Q: What is the target, and where does the binder sit?

A: It is an MJ0042 family finger-like domain-containing protein from Electrothrix. An antibody Fv covers a strand near its N-terminus and the helical stretch at its C-terminus. All structures and binding changes here are computed, not measured in a lab.

Q: Here is the target: MENKPAKPKIDFEIDDNANAALVISCGNCSTATKIPSEELSPDSHIKCSGCNYAFEITADDITAIKQYLDDAKKML

And the starting Fv: VH: EVQLVESGGGLVQPGGSLRLSCAASGFTLSKYVMHWVRQAPGKGLEWVASILLRRGSTSYADSVKGRFTISADTSKNTAYLQMNSLRAEDTAVYYCARGGPGTKRILGALIFPYWGQGTLVTVSS VL: DIQMTQSPSSLSASVGDRVTITCRASQSIAFFLAWYQQKPGSAPSLLIYSAFTLQSGVPSRFSGSRSGTDFTLTISSLQPEDFATYYCQQGFTFTTFTFGQGTKVEIK

The predicted pose of the binder on its target:
């Protein structure tokens, strides 16, 4: 049986010290993978820390995500 | 259960002022992002303002900046929208909405899962 | 500011039809797109967030998809309770939130 992976749930965290991270809950194994915002680069290939599935996140997506996290740090 | 109840709408002349209230129950207001969204009769949804209550950060649509102020009284678990210098184009049903927590796991701040019933503001000579 | 352009503005369909509504963002918003349903006289209700995640309690006939900045809401088999107006919404920036202009789905 050949099924496409369930789509990930994408969220973000900002802690009390204004550290921001991307949080991806894997559609295959449900493991949450947390990537600090300073470790994101457009060339990143983000994989699930539980099952090593490579998430489909483009360079344009990463650029947009970094801008979002920078803005959120100012507001939160 | 989460409930949001708007009040304070009514008829007002151009240039006038109104204060809308959003009484919250079923959750602690101070932990969340609160929003106002309006809908002119027969038209679509327009975001108006947000307040991130943990820090008191606010943001406004360009169409209302300088005229509207979002605020909250956490002791009354109530959010407010002070509307000054009202114009005919401000005529709308005003909804308050709850986003997600203002800390940790902030995706909910980007979406509006809970809405009040709305209160009608009519700005007319 | 980020503009959200919905199409069509309205459509007529029959119960059982597959319905597709599209929403285009004026710039990249990654996955930060939500869909809402609004019935006359009621507040909107959240259907889908993060482009493709169904809100709790939403029937599986609703689905969302994305291609770049083009987002699609699909109702696989329209039901009588699905006649409503649908809005997309970007929540990418904390300084502005933008809705599409809406798509009214009417009974044929």
């Amino acid at each position: 049986m050949e099924n496409k992976p369930a789509k990930p749930k994408i969220d973000f965290e900002i802690d009390d010290n204004a550290n921001a991270a991307l949080v991806i809950s894997c559609g295959n194994c449900s493991t949450a993978t947390k990537i600090p915002s300073e470790e994101l680069s457009p060339d990143s290939h983000i994989k699930c820390s539980g099952c090593n599935y490579a998430f489909e996140i483009t360079a344009d997506d990463i650029t947009a995500i970094k801008q979002y996290l920078d803005d959120a740090k100012k507001m939160l | 259960e989460v409930q949001l109840v708007e009040s304070g709408g009514g008829l007002v002349q151009p240039g006038g002022s109104l204060r809308l209230s959003c009484a919250a129950s079923g959750f602690t207001l101070s932990k969340y992002v609160m929003h106002w969204v309006r809908q002119a009769p027969g038209k679509g949804l327009e975001w108006v303002a947000s307040i991130l209550l943990r820090r008191g950060s606010t943001s406004y649509a360009d169409s209302v900046k300088g005229r509207f102020t979002i605020s909250a009284d956490t002791s009354k678990n109530t959010a407010y929208l002070q509307m000054n210098s009202l114009r005919a184009e401000d005529t709308a049903v005003y909804y308050c909405a709850r986003g997600g927590p203002g800390t940790k796991r902030i995706l909910g701040a980007l979406i509006f899962p809970y809405w009040g019933q709305g209160t009608l503001v009519t700005v007319s000579s | 500011d980020i503009q959200m352009t919905q199409s069509p503005s309205s459509l007529s369909a029959s119960v059982g039809d597959r319905v597709t509504i599209t929403c285009r963002a004026s710039q990249s918003i990654a996955f930060f797109l939500a869909w809402y349903q609004q019935k006359p006289g009621s507040a909107p209700s959240l259907l889908i967030y993060s482009a493709f995640t169904l809100q709790s309690g939403v029937p599986s006939r609703f689905s969302g998809s994305r291609s770049g900045t083009d987002f699609t809401l699909t109702i696989s088999s329209l039901q009588p309770e699905d006649f409503a107006t649908y809005y997309c919404q970007q929540g990418f920036t904390f300084t502005t939130f933008t809705f599409g202009q809406g798509t009214k789905v009417e009974i044929k």

What touches what?

A: Binder residues are marked HC or LC for heavy or light chain, and each chain is numbered sequentially. HC CDR3 pairs backbone to backbone with target Phe12 and Ile14, while HC CDR2 meets target Met75 and Leu76. LC aromatics lie against target Ile10, Ala64 and Tyr68, among others.

Q: Give me a call on HC R105L: keep, cut, or indifferent?

A: Indifferent; predicted binding is flat. HC Arg105 makes a salt bridge with target Glu13 and a backbone hydrogen bond with Phe12. Leucine trades these for packing against target Glu13 and Leu76, which may compensate.

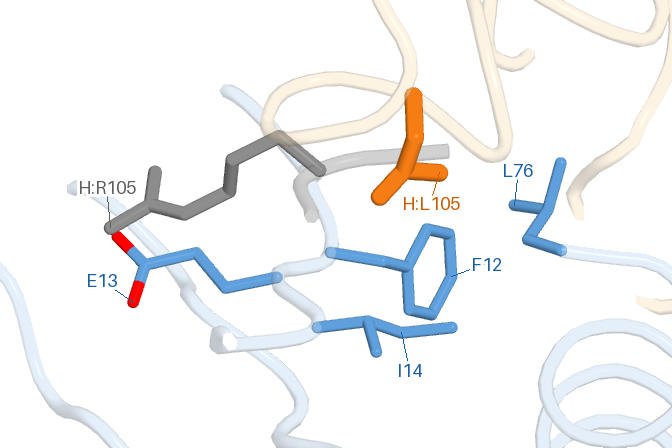
HC R105L near target Phe12, Glu13 and Leu76, with the old side chain gray, the new one orange and target residues blue. Here and below, any dashes link polar atoms that lie close in one sampled model; the text counts only contacts that most of the models share.

Q: Is the HC R54K/G102S/L107V variant going to bind the target worse?

A: No, about equally, by prediction. HC Lys54 preserves the positive charge and the salt bridge to target Asp16, but drops a hydrogen bond to Leu76. HC Ser102 stays peripheral, and HC Val107 meets target Asp11 through a backbone hydrogen bond instead of packing.

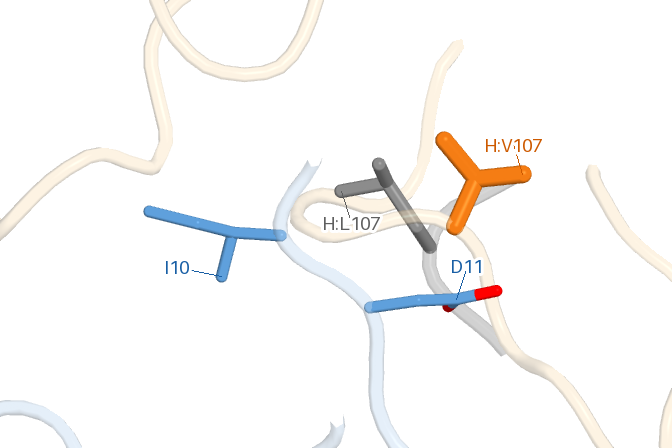
HC L107V beside target Ile10 and Asp11.

Q: Evaluate HC S57M/K104V: better binder, worse binder, or equivalent?

A: Equivalent, as modelled. HC Met57 settles against target Met75 and Leu76, but HC Leu52 loses contact with that Met75. HC Val104 rests on target Glu13 and retains the backbone bond to Ile14, which needs no lysine side chain.

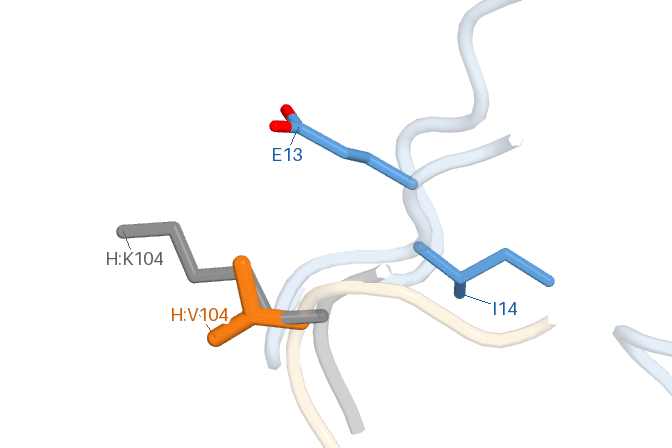
HC K104V beside target Glu13 and Ile14.

Q: Keep, cut, or indifferent on HC L52R?

A: Indifferent; computed binding holds level. Arginine covers target Met75 and Leu76 as leucine does, probably using the hydrocarbon part of its side chain.

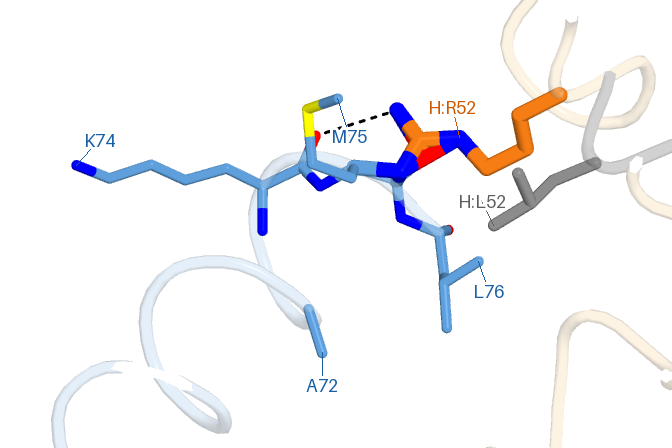
HC L52R near target Met75 and Leu76.

Q: Will HC R105I bind worse?

A: No, it is predicted to bind about equally. Isoleucine gives up the arginine's contacts with target Asp11, Phe12 and Glu13 and finds no lasting replacement, so that salt bridge appears dispensable.

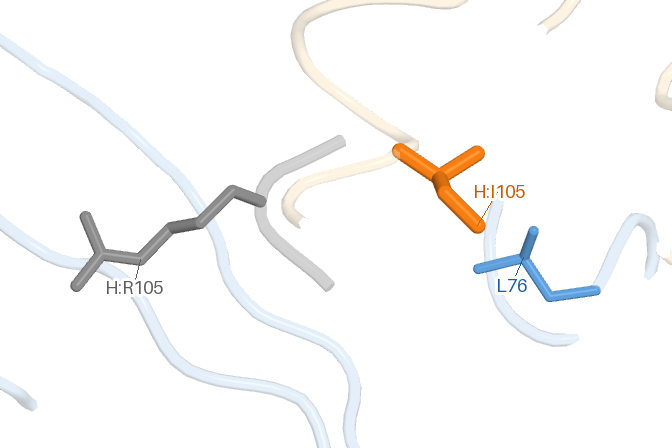
HC R105I with target Leu76.

Q: Is HC R54G with LC F32L better, worse, or equivalent?

A: Equivalent in the prediction. HC Gly54 loses the links to target Asp16 and Leu76. LC Leu32 still reaches target Phe12 and Tyr68, suggesting that this contact needs no ring.

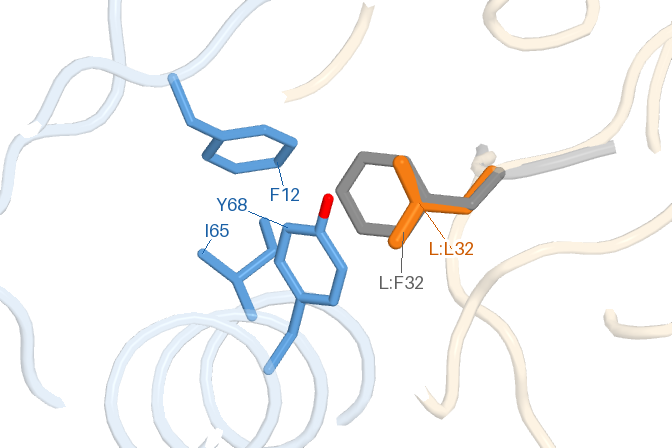
LC F32L among target Phe12, Ile65 and Tyr68.

Q: What is the call on HC R105L with LC F32L?

A: Indifferent; expected binding is flat. LC Leu32 again preserves the packing, while HC Leu105 makes no stable contact. HC Lys104 and Ile106 lose their backbone bonds to the strand, though the lysine takes over the salt bridge to target Glu13, perhaps offsetting the loss.

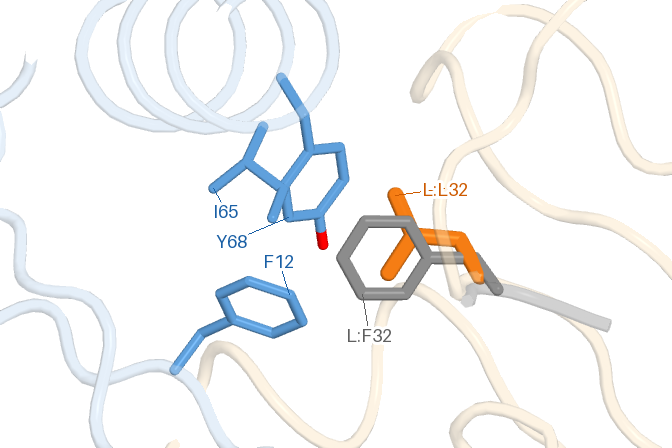
LC F32L with target Phe12, Ile65 and Tyr68.

Q: Is HC S57A/G102A going to bind worse?

A: No, about equally, as computed. HC Ala57 adds a little packing on target Met75, and HC Ala102 only grazes target Leu76, like the glycine. The starting design remains the parent sequence.

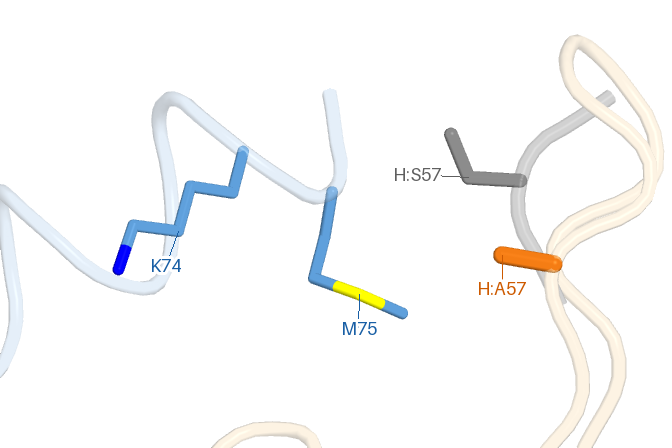
HC S57A beside target Lys74 and Met75.

Q: Evaluate LC F92Y: better, worse, or equivalent?

A: A better predicted binder, and the new parent sequence. LC Phe92, in CDR3, rests on target Ala64. Tyrosine keeps that contact, hydrogen-bonds to the alanine's backbone and also packs against target Tyr68. The added hydroxyl plausibly anchors the ring against the helix.

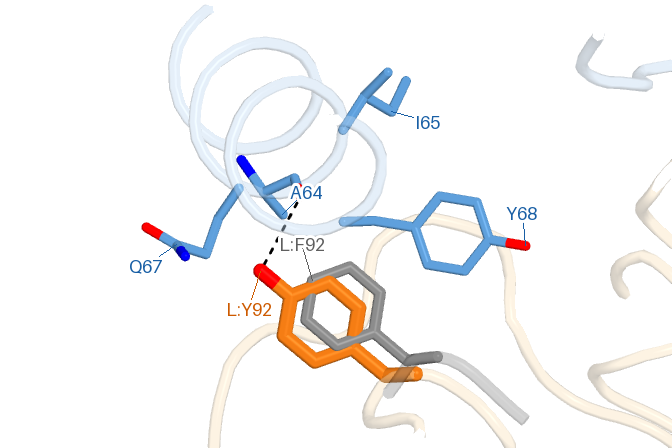
LC F92Y against target Ala64, Gln67 and Tyr68.

Q: Give me a call on HC R54Y with LC F32Y.

A: Cut; predicted binding worsens. HC position 54 only skims target Leu76 before and after. LC Tyr32 holds target Tyr68 but loses Phe12, and LC Phe94 comes off target Leu76. A hydroxyl on the ring may fit poorly in that hydrophobic spot, but neither swap is isolated.

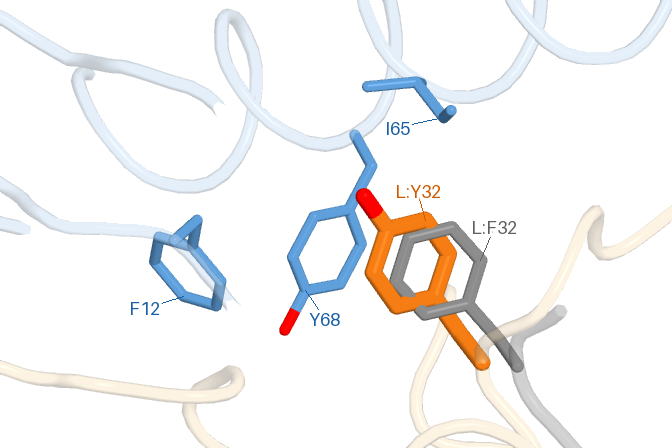
LC F32Y near target Phe12, Ile65 and Tyr68.

Q: Will HC R55V with LC Y92L bind worse?

A: No, modelled binding is about equal. HC Val55 lets go of target Met75 and Leu76, and LC Leu92 retains only the packing on target Ala64. New contacts from LC Ser28 to target Asp60 and Asp61 may compensate. The parent sequence keeps its tyrosine.

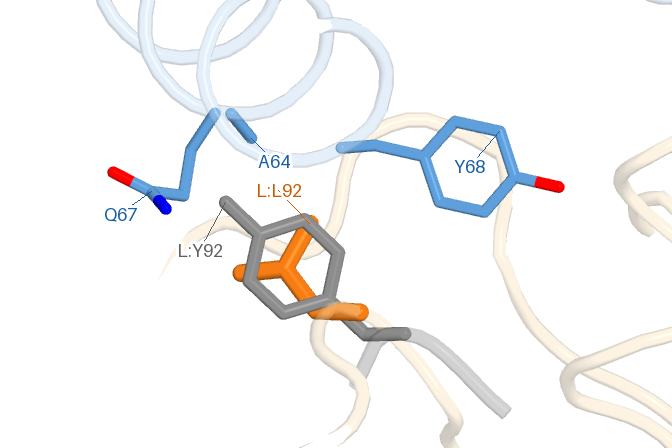
LC Y92L beside target Ala64 and Tyr68.

Q: Better, worse, or equivalent for HC S57R/L110N?

A: Better, by prediction, and both swaps carry forward. Where serine hardly reaches, HC Arg57 lies along target Met75 and hydrogen-bonds to the Lys74 backbone. HC Asn110 largely gives up the leucine's packing on target Tyr68. Arginine may suit the free carbonyls at a helix end, though the credit cannot be divided.

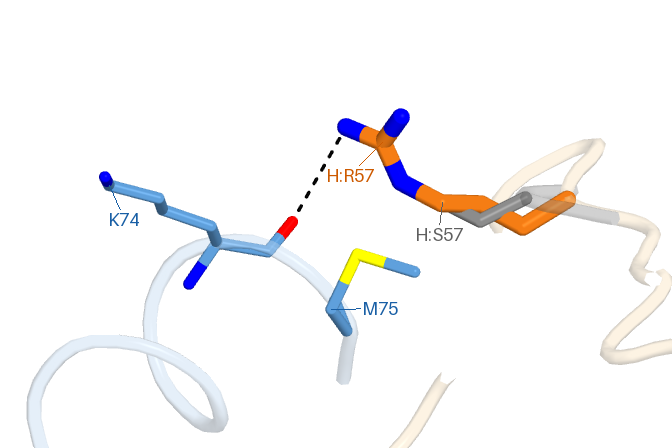
HC S57R beside target Lys74 and Met75.

Q: Keep, cut, or indifferent on LC A30P/F32N?

A: Keep; computed binding improves, and both join the parent sequence. LC Pro30 nestles against target Asp61, Ala64 and Ile65, which alanine only brushes, while LC Asn32 withdraws from target Phe12 and Tyr68. Elsewhere, LC Phe52 gains target Pro8 and LC Arg66 bonds to the backbone of target Glu56. Proline may stiffen the loop while filling space, but it is never tried alone.

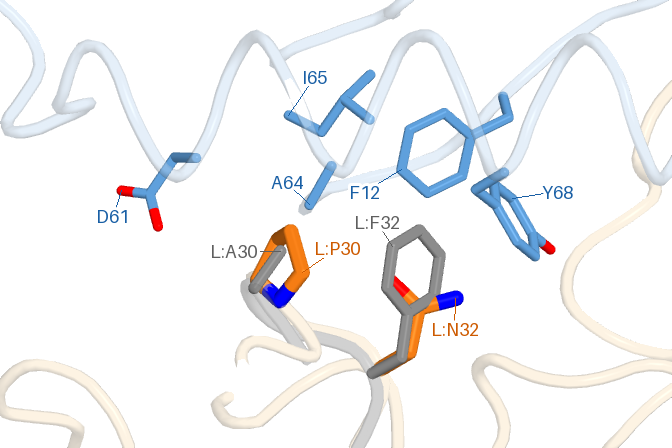
LC A30P/F32N with target Phe12, Asp61, Ala64, Ile65 and Tyr68.

Q: Is the HC G102L/I106V/L107G variant going to bind worse?

A: No, it is predicted to bind better and becomes the parent sequence. HC Leu102 packs against target Leu76, which glycine, serine and alanine scarcely reach. HC Val106 loses target Tyr68 but retains Phe12, Ile14 and Leu76. HC Gly107 exchanges packing on target Phe12 for a backbone hydrogen bond to Asp11. Together, the three may put the loop's bulk where it fits better.

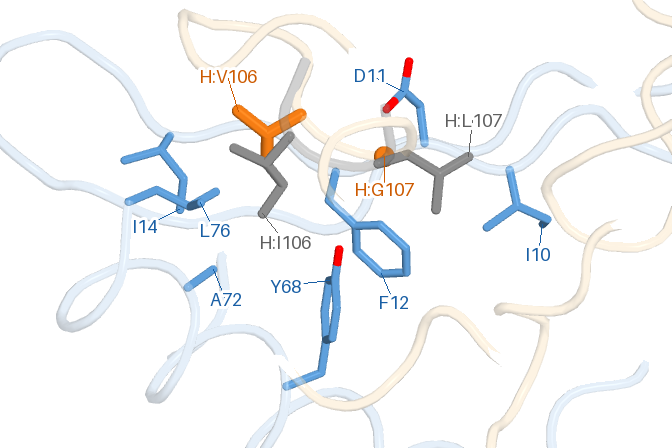
HC I106V/L107G near target Asp11, Phe12, Ile14 and Leu76.

Q: Evaluate LC F31I/Y92R: better binder, worse binder, or equivalent?

A: A far worse binder in the prediction, with a shifted pose. LC Ile31 leaves target Ile10 and Ile57 for Phe12, Ala64 and Tyr68. LC Arg92 abandons the tyrosine's hold on target Ala64 and Tyr68 for a salt bridge with Asp71. HC Arg54 and Arg105 lose contacts too. Removing both rings probably unseats the light chain, though either swap could dominate.

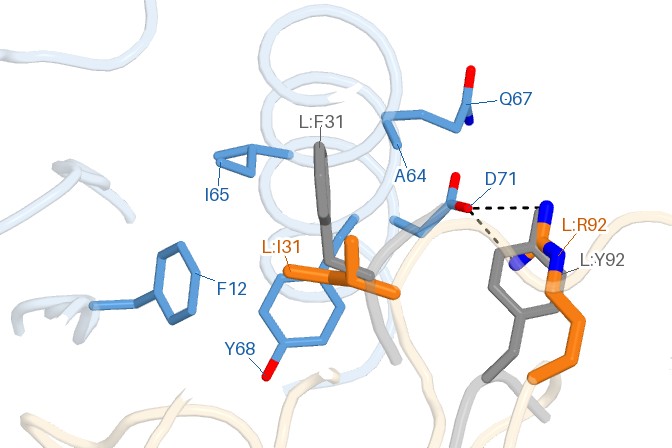
LC F31I/Y92R with target Phe12, Ala64, Tyr68 and Asp71.

Q: Which design is best overall?

A: The one carrying HC S57R/G102L/I106V/L107G/L110N and LC A30P/F32N/F92Y. It is predicted to bind far better than the start, and its interface is modelled with confidence.

Its sequence is: VH: EVQLVESGGGLVQPGGSLRLSCAASGFTLSKYVMHWVRQAPGKGLEWVASILLRRGRTSYADSVKGRFTISADTSKNTAYLQMNSLRAEDTAVYYCARGGPLTKRVGGANIFPYWGQGTLVTVSS VL: DIQMTQSPSSLSASVGDRVTITCRASQSIPFNLAWYQQKPGSAPSLLIYSAFTLQSGVPSRFSGSRSGTDFTLTISSLQPEDFATYYCQQGYTFTTFTFGQGTKVEIK

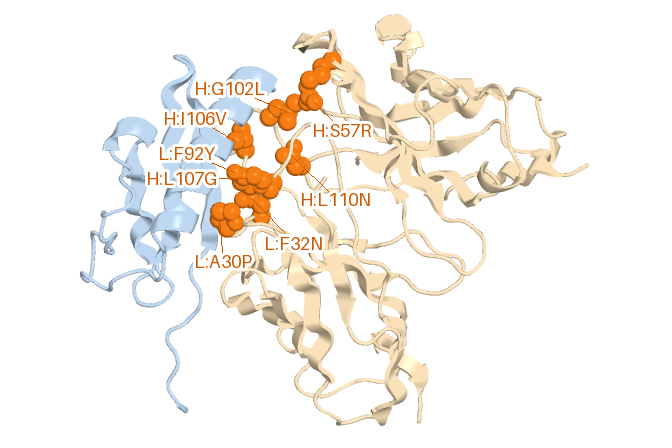
The final complex, with the target pale blue, the binder pale orange and side chains that differ from the start as orange spheres.

Q: What does this target want from a binder?

A: Along target Asp11 to Ile14, the predictions favor backbone hydrogen bonds from HC positions 104, 106 and 107, with a branched hydrophobic side chain at HC 106. Against the helix, they favor rings: LC Pro30, Phe31, Tyr92 and Phe94, although only the tyrosine's gain is isolated and LC Phe94 is never varied. Around target Met75 and Leu76, they favor side chains long enough to reach, such as HC Arg57 and Leu102, each introduced alongside other swaps.

Salt bridges to target Glu13 and Asp16 look optional, as does a ring at LC 32. The predictions argue against pairing HC R54Y with LC F32Y and, above all, against replacing the aromatics at LC 31 and 92 together with isoleucine and arginine.